# Fitting a minibinder to a DUF559 domain protein

The binder covers a largely hydrophobic, mostly helical surface on a DUF559 domain-containing protein from Rothia aerolata. The structures and binding effects described here are all model predictions, and experiments might show something different.

Target sequence: MSAKAESPGESLTRAVLINMGVKFIEQYPVYVGYRGYRVDFYLPDYNIIIEFDGDIKYSQFGNQTDVEQNERYREKVLQNAGFLVYRTSWNKVLFSPAQVEAEIWNLIKNAPRRMG

Starting design, an 86-residue minibinder: SFEGLIEALSPDTKELVAKVGQVVKNNPEASPREMKNAANRTRLVSPEMAVVADKIVGEGRSQGKSDDEIQELFREFFLKAYEMSQ

Structure prediction before any mutation:
């Protein structure tokens, strides 16, 4: 059982979204067929999922590869369901928060249904 | 000392600064501006880091350090936090 408190990386990502002034929902449940996912942030006006990839891969020989394959599968499932998926990282939210904001705005600008 | 500041932090904040230190170690060419950004980001999510950061800035300024030299103090602080977490 994990603590209910969000990770520091998710908190840093929330701060970007708050600064942008966009509407978002945290820990949003998404269902694709029988699979249920809980995504870090969902922007309902744009059908965008935002995930913080804060974990450092711990093993180059097995666990890291398995984690990466699972993350790619998850992303593919969500994209095939019609979501735009944006992923951030520790490096970006620490060193380049303005870049994170710009990248999300670019995704919003190109969102097909909500932006016109 | 940086060790004393780090030892006094809560477990959650120790985890935060150690993670930042890992990122800093993996990015040795991070500029003073990028280090300033990182330090500011930790203040946003940890009230303890607001206090620590103020102390580091205040002591640096009392010693006549430039802004860039102060950002180097933050680099050293974060690297020490990562080192202590190993």
């Amino acid at each position: 059982m994990s603590a209910k408190a969000e990770s520091p990386g998710e908190s840093l990502t929330r701060a970007v979204l708050i600064n942008m002034g966009v509407k978002f929902i945290e820990q949003y449940p998404v269902y694709v067929g029988y699979r249920g996912y809980r995504v870090d942030f969902y922007l309902p006006d744009y059908n965008i999922i935002i995930e913080f990839d804060g974990d450092i891969k711990y093993s180059q020989f097995g666990n890291q590869t398995d984690v990466e394959q699972n993350e790619r599968y998850r992303e593919k499932v969500l994209q095939n369901a019609g979501f735009l998926v944006y992923r951030t990282s520790w490096n970006k939210v620490l060193f380049s928060p303005a870049q994170v904001e710009a990248e999300i705005w670019n995704l919003i600008k190109n969102a097909p249904r909500r932006m016109g | 000392s940086f060790e004393g500041l780090i030892e006094a932090l809560s477990p959650d904040t120790k985890e935060l600064v150690a993670k930042v230190g890992q990122v800093v170690k993996n990015n040795p060419e991070a500029s003073p501006r990028e280090m300033k950004n990182a330090a500011n980001r930790t203040r946003l999510v940890s009230p303890e880091m607001a206090v620590v950061a103020d102390k580091i800035v205040g002591e640096g300024r009392s010693q006549g350090k430039s802004d860039d030299e102060i950002q180097e103090l933050f680099r050293e602080f974060f690297l020490k936090a990562y080192e202590m977490s190993q």

The binder's second and third helices, and the loop between them, face two stretches of the target, one around Pro8 and Leu12 and the other from Trp90 to Pro97. Every mutation is made in the binder and compared with the running best, which is initially the starting design.

## Val23Pro + Arg41Asn

Problem: What happens when Val23Pro in helix 2 is combined with Arg41Asn in helix 3?

Solution: The pair is strongly disfavored, and no reliable complex is predicted. Val23 lay against target Trp90, Leu94 and Phe95, while Arg41 hydrogen-bonded to the backbone of target Leu12 and Val93. Proline may distort the helix and asparagine may be too short, but their effects cannot be separated.

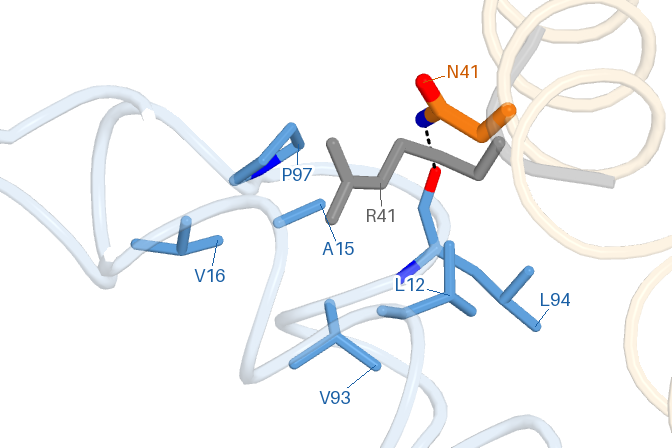
Arg41Asn near target Leu12, Val93, Leu94 and Pro97, with the old side chain gray, the new one orange and target residues blue. Only one of the repeated predictions is pictured each time, with dashes for its possible hydrogen bonds; the text counts only contacts that most of the models share.

## Glu34Trp

Problem: How does Glu34Trp, in helix 3, affect the complex?

Solution: It is predicted to be very damaging, leaving the binder's placement uncertain. Glu34 rested against target Phe95. Aromatic rings often pair well, but this large one may not fit.

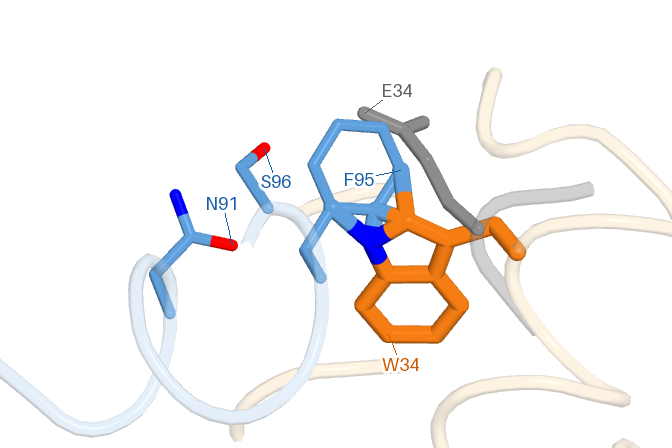
Glu34Trp beside target Asn91, Phe95 and Ser96.

## Glu34Gln + Ala50Lys

Problem: What follows from Glu34Gln together with Ala50Lys in helix 4?

Solution: The calculation favors the pair, which becomes the running best. Gln34 keeps the contact with target Phe95, and position 50 has no lasting target contact before or after. Removing a charge beside the ring may help, though neither mutation is tested alone.

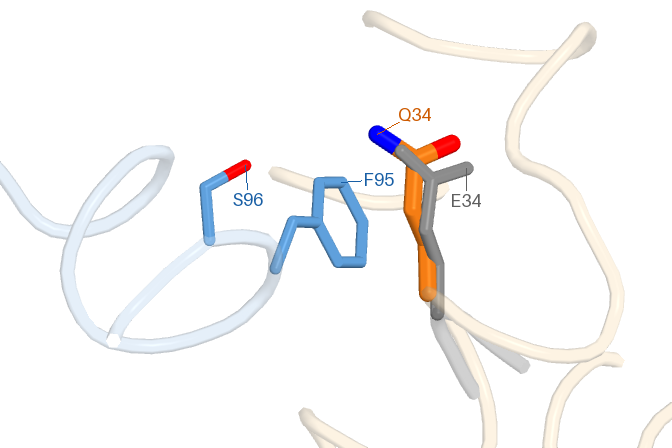
Glu34Gln beside target Phe95 and Ser96.

## Gln22Asn

Problem: What does Gln22Asn, a shorter amide in helix 2, do?

Solution: This design is predicted to bind more weakly. Gln22 leaned on target Ile56, which asparagine hardly reaches. Helix 3 also loses contacts with target Leu12 and Phe95 and a backbone hydrogen bond to Leu94, suggesting that the binder shifts.

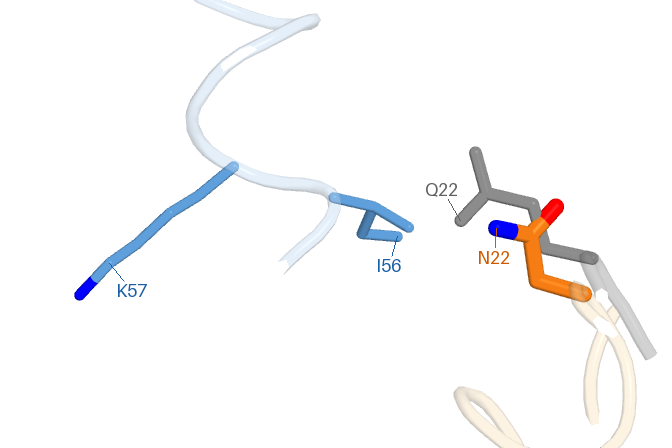
Gln22Asn near target Ile56 and Lys57.

## Leu16Val + Arg41Met

Problem: How does the design fare with Leu16Val in helix 2 and Arg41Met?

Solution: The predicted effect is positive, and both mutations enter the running best. Position 16 trades contact with target Trp90 for Pro8. Met41 gives up arginine's backbone hydrogen bonds but still lies against target Leu12, Leu94 and Pro97, nonpolar neighbors that plausibly suit an uncharged chain.

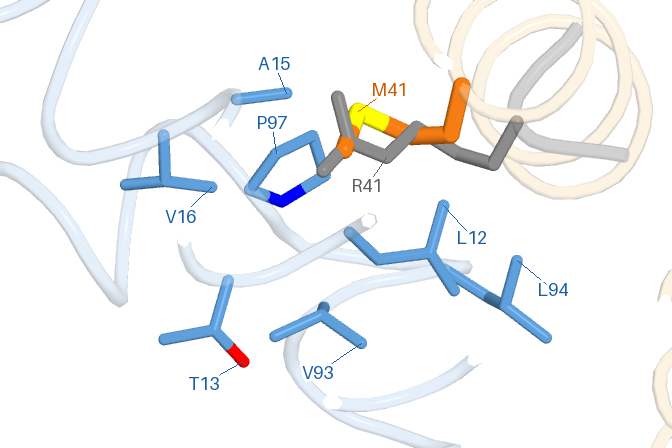
Arg41Met among target Leu12, Val93, Leu94 and Pro97.

## Gln34Phe

Problem: What is the effect of Gln34Phe?

Solution: It is predicted to destabilize the complex severely. Gln34 touched target Phe95, but with phenylalanine no dependable binding arrangement emerges. As with tryptophan, a rigid ring seems hard to accommodate here.

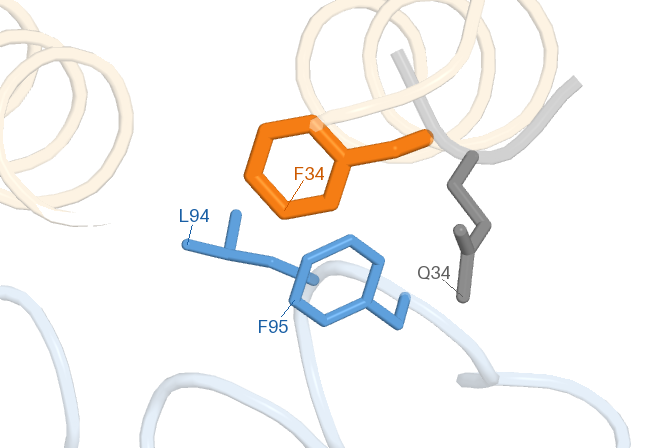
Gln34Phe beside target Leu94 and Phe95.

## Val20Ile + Met41Lys

Problem: What results from Val20Ile in helix 2 plus Met41Lys?

Solution: The predicted effect is strongly negative, with no trustworthy model of the complex. Val20 met target Leu94, and Met41 met Leu12, Leu94 and Pro97. Isoleucine may crowd the interface, or lysine may bury a charge without matching arginine's hydrogen bonds.

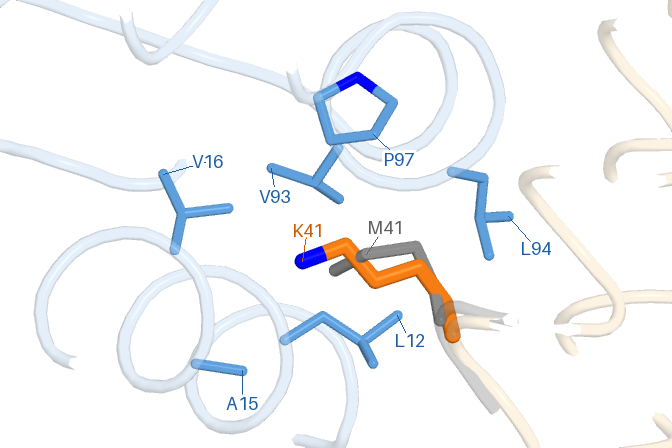
Met41Lys among target Leu12, Val93, Leu94 and Pro97.

## Val16Leu

Problem: What happens when Val16Leu restores the original residue?

Solution: The change is predicted to stabilize the complex and is carried forward. Leucine keeps valine's contact with target Pro8 and also reaches Leu12, and it generally suits helices better. This running best differs from the Glu34Gln + Ala50Lys design only by Arg41Met, so methionine is an improvement in its own right.

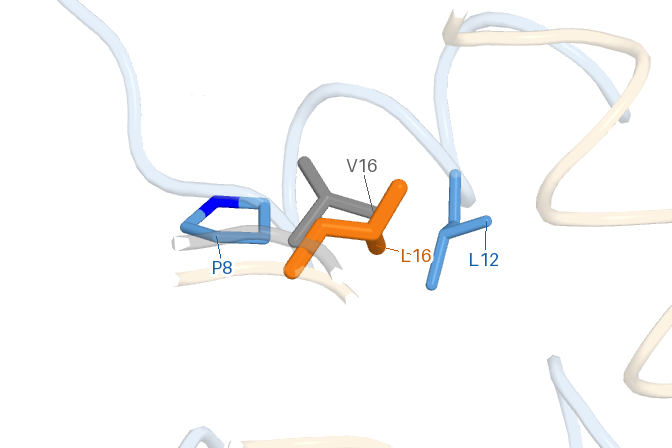
Val16Leu beside target Pro8 and Leu12.

## Val45Tyr

Problem: How does Val45Tyr, in helix 3, fare?

Solution: The calculation disfavors it. Val45 sat against target Ser11 and Leu12, whereas tyrosine meets Pro8 and Ser11. Binder Leu16 gains contact with target Trp90, but that apparently does not offset the hydrophobic contact lost at position 45.

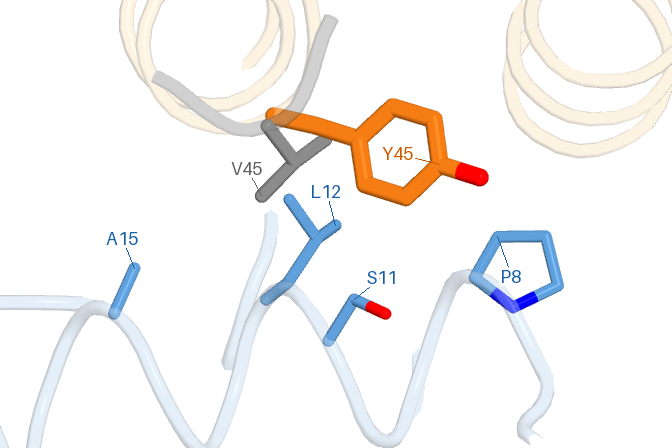
Val45Tyr near target Pro8, Ser11, Leu12 and Ala15.

## Lys19Gly + Val23Thr

Problem: What do Lys19Gly and Val23Thr, both in helix 2, do together?

Solution: They are predicted to be tolerated, and the running best stands. Glycine gives up most of lysine's contact with target Trp90. Threonine, shaped much like valine, retains target Trp90, Leu94 and Phe95 while exchanging Ile56 for Asn91.

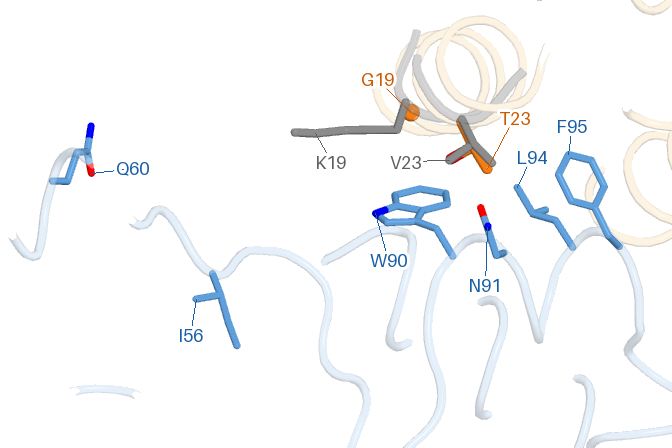
Lys19Gly + Val23Thr near target Ile56, Trp90, Asn91, Leu94 and Phe95.

## Gln34Arg + Asn37Trp

Problem: What comes of Gln34Arg + Asn37Trp in helix 3?

Solution: Much weaker binding is predicted. Arg34 adds hydrogen bonds to target Ser96 and the Phe95 backbone, and binder Met35 gains contact with that phenylalanine. Trp37 still touches target Phe95 and Pro97 but loses asparagine's hydrogen bond to the Phe95 backbone. That loss or the added bulk may outweigh the gains.

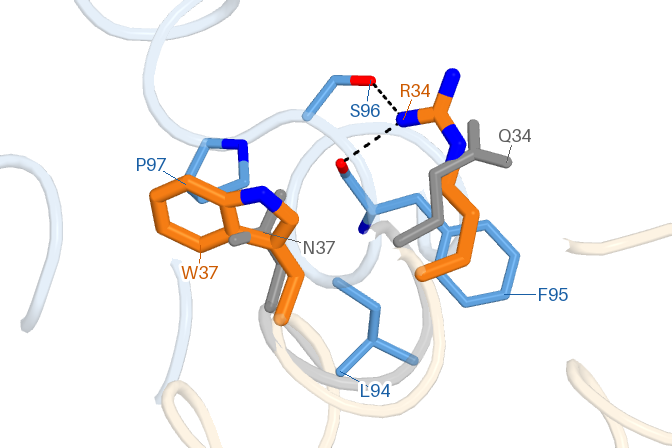
Gln34Arg + Asn37Trp beside target Phe95, Ser96 and Pro97.

## Asn26Lys

Problem: How does the complex respond to Asn26Lys in helix 2?

Solution: The predicted effect is neutral, so the mutation is not kept. Both side chains only graze target Ile56, which probably leaves the new charge in solvent.

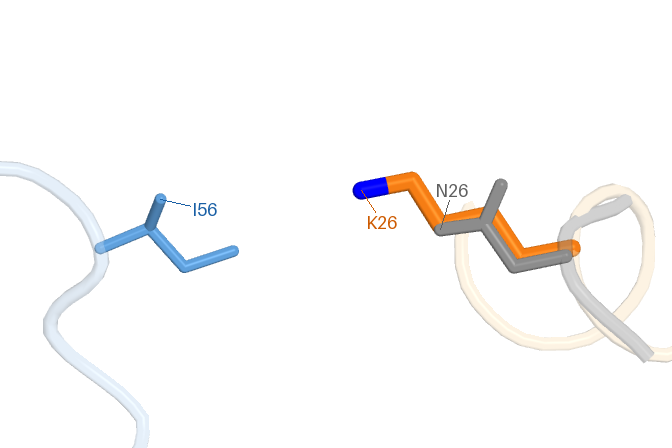
Asn26Lys near target Ile56.

## Lys19Gly + Val20Thr

Problem: What happens with Lys19Gly and Val20Thr?

Solution: Predicted binding is essentially unchanged, as is the running best. Gly19 again leaves target Trp90 nearly untouched, while Thr20 preserves the contact with target Leu94. Size may matter more at position 20 than strict hydrophobicity.

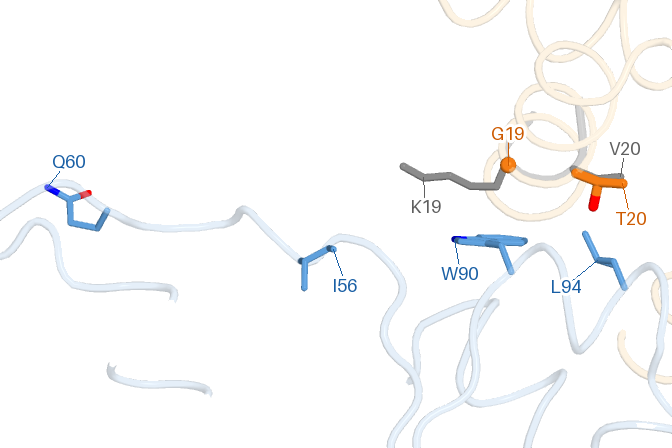
Lys19Gly + Val20Thr near target Trp90 and Leu94.

## Ala38Met

Problem: What does Ala38Met do in helix 3?

Solution: It is predicted to be highly damaging. Methionine keeps alanine's contacts with target Leu94 and Phe95 and the backbone-to-backbone hydrogen bond with Leu94. However, binder Asn27 loses its hydrogen bond to target Asn91, suggesting that the longer chain disturbs a close fit.

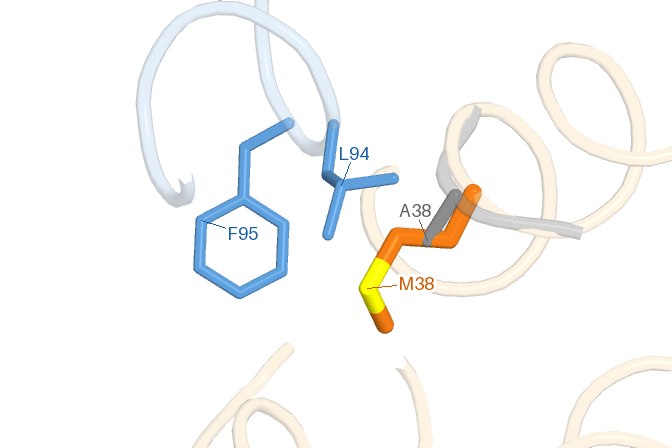
Ala38Met beside target Leu94 and Phe95.

## Lys19Tyr + Ala38Ser

Problem: How does the combination Lys19Tyr + Ala38Ser perform?

Solution: The calculation is indifferent to it, and it is not adopted. Tyr19 reaches target Pro8 and Ile56 as well as Trp90. Ser38 adds a hydrogen bond to the target's Leu94 backbone but loses Phe95. Binder Met35 picks up target Phe95, while Met41 loses target Leu94, so gains and losses may cancel.

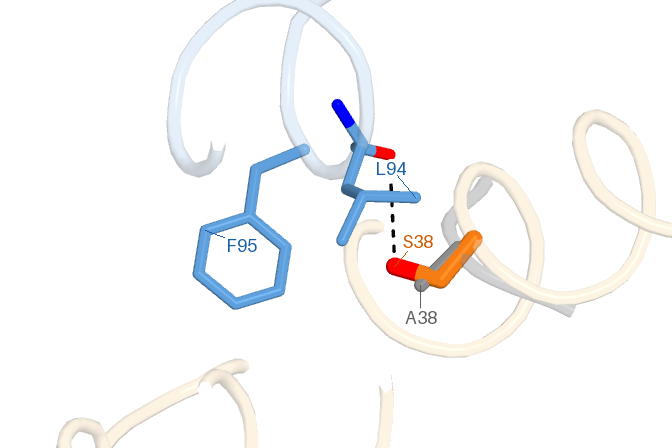
Ala38Ser beside target Leu94 and Phe95.

## Val20Met + Asn27Ala

Problem: What is the result of Val20Met with Asn27Ala in the loop after helix 2?

Solution: The pair is predicted to destabilize the complex greatly. Met20 adds target Trp90 to its Leu94 contact, and binder Lys19 and Val24 gain target Pro8 and Phe95, respectively. Ala27 still touches target Phe95 but loses the hydrogen bond to Asn91. That loss, crowding by methionine, or both could be responsible.

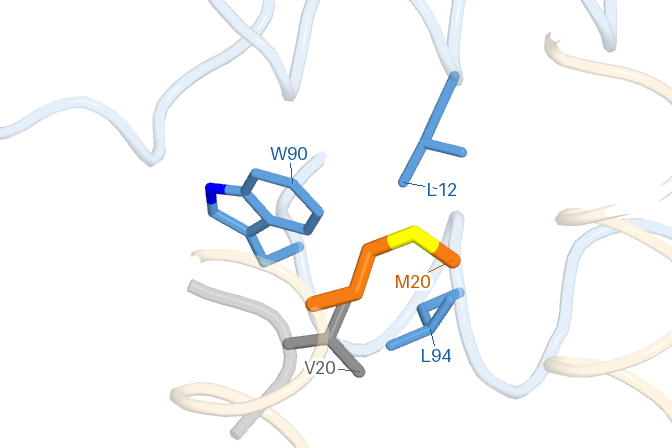
Val20Met near target Leu12, Trp90 and Leu94.

## Lys19Tyr + Leu44Phe

Problem: What follows when Lys19Tyr is paired with Leu44Phe in helix 3?

Solution: Both are predicted to be tolerated, without displacing the running best. Tyr19 again spreads from target Trp90 to Pro8 and Ile56, and position 44 only brushes target Ala15 either way. The contacts do not explain why broader coverage brings no gain.

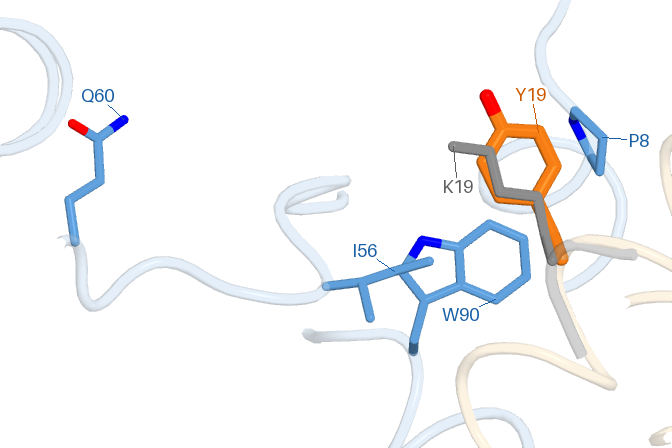
Lys19Tyr near target Pro8, Ile56, Gln60 and Trp90.

## Leu16Ile + Val23Trp

Problem: How do Leu16Ile and Val23Trp affect binding?

Solution: The calculation strongly disfavors them and cannot place the binder with confidence. Leu16 met target Pro8 and Leu12, and Val23 nestled among target Ile56, Trp90, Leu94 and Phe95. Tryptophan is probably too large for that space, though isoleucine may contribute.

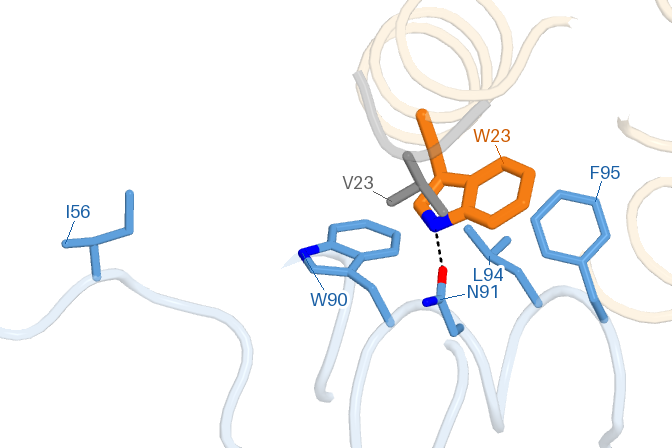
Val23Trp among target Ile56, Trp90, Asn91, Leu94 and Phe95.

## Glu15Ser + Lys19His

Problem: What do Glu15Ser and Lys19His change in helix 2?

Solution: The predicted effect is negligible, and the running best stays. Serine loses most of glutamate's contact with target Pro8, while histidine takes lysine's place against target Trp90. Neither original side chain appears essential.

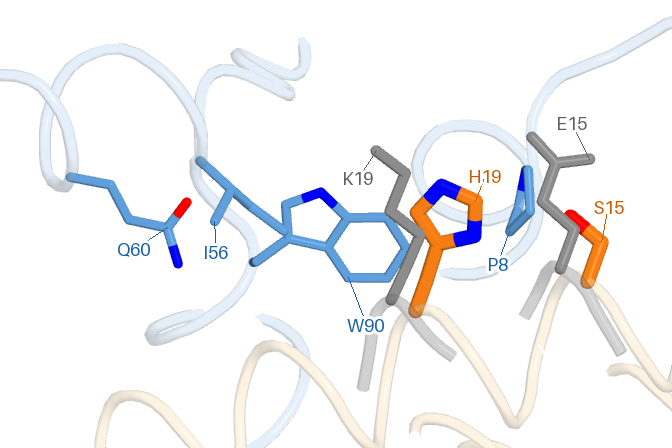
Glu15Ser + Lys19His near target Pro8 and Trp90.

## The best design and its lessons

The best design carries Glu34Gln + Arg41Met + Ala50Lys. It is predicted to bind much more tightly than the starting design, with a confidently modelled interface.

Final sequence: SFEGLIEALSPDTKELVAKVGQVVKNNPEASPRQMKNAANMTRLVSPEMKVVADKIVGEGRSQGKSDDEIQELFREFFLKAYEMSQ

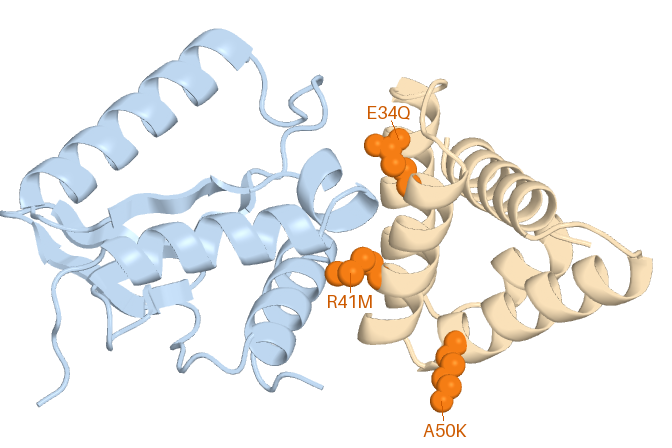
The final complex, with the target pale blue, the binder pale orange and side chains that differ from the start as orange spheres.

The predictions favor nonpolar binder side chains around target Leu12: leucine over valine at 16, methionine over arginine at 41, and valine over tyrosine at 45. Around target Trp90, Leu94 and Phe95, they favor compact residues, with valine or threonine at binder positions 20 and 23, and alanine or serine at 38.

Polar binder residues complete the favored interface. Gln22 reaches target Ile56, and Gln34 lies beside target Phe95. Asn27 and Asn37 hydrogen-bond to target Asn91 and the Phe95 backbone, and both look worth keeping, although each was replaced only within a pair. Binder positions 15, 19, 26 and 44 appear permissive.

The calculations argue against aromatic rings at binder position 34, methionine at 38 and a shorter amide at 22. Paired mutations also cast doubt on larger residues at 20, 23 and 37, proline at 23, and asparagine or lysine at 41. Across this surface, a close fit appears to count for more than added bulk or extra contacts.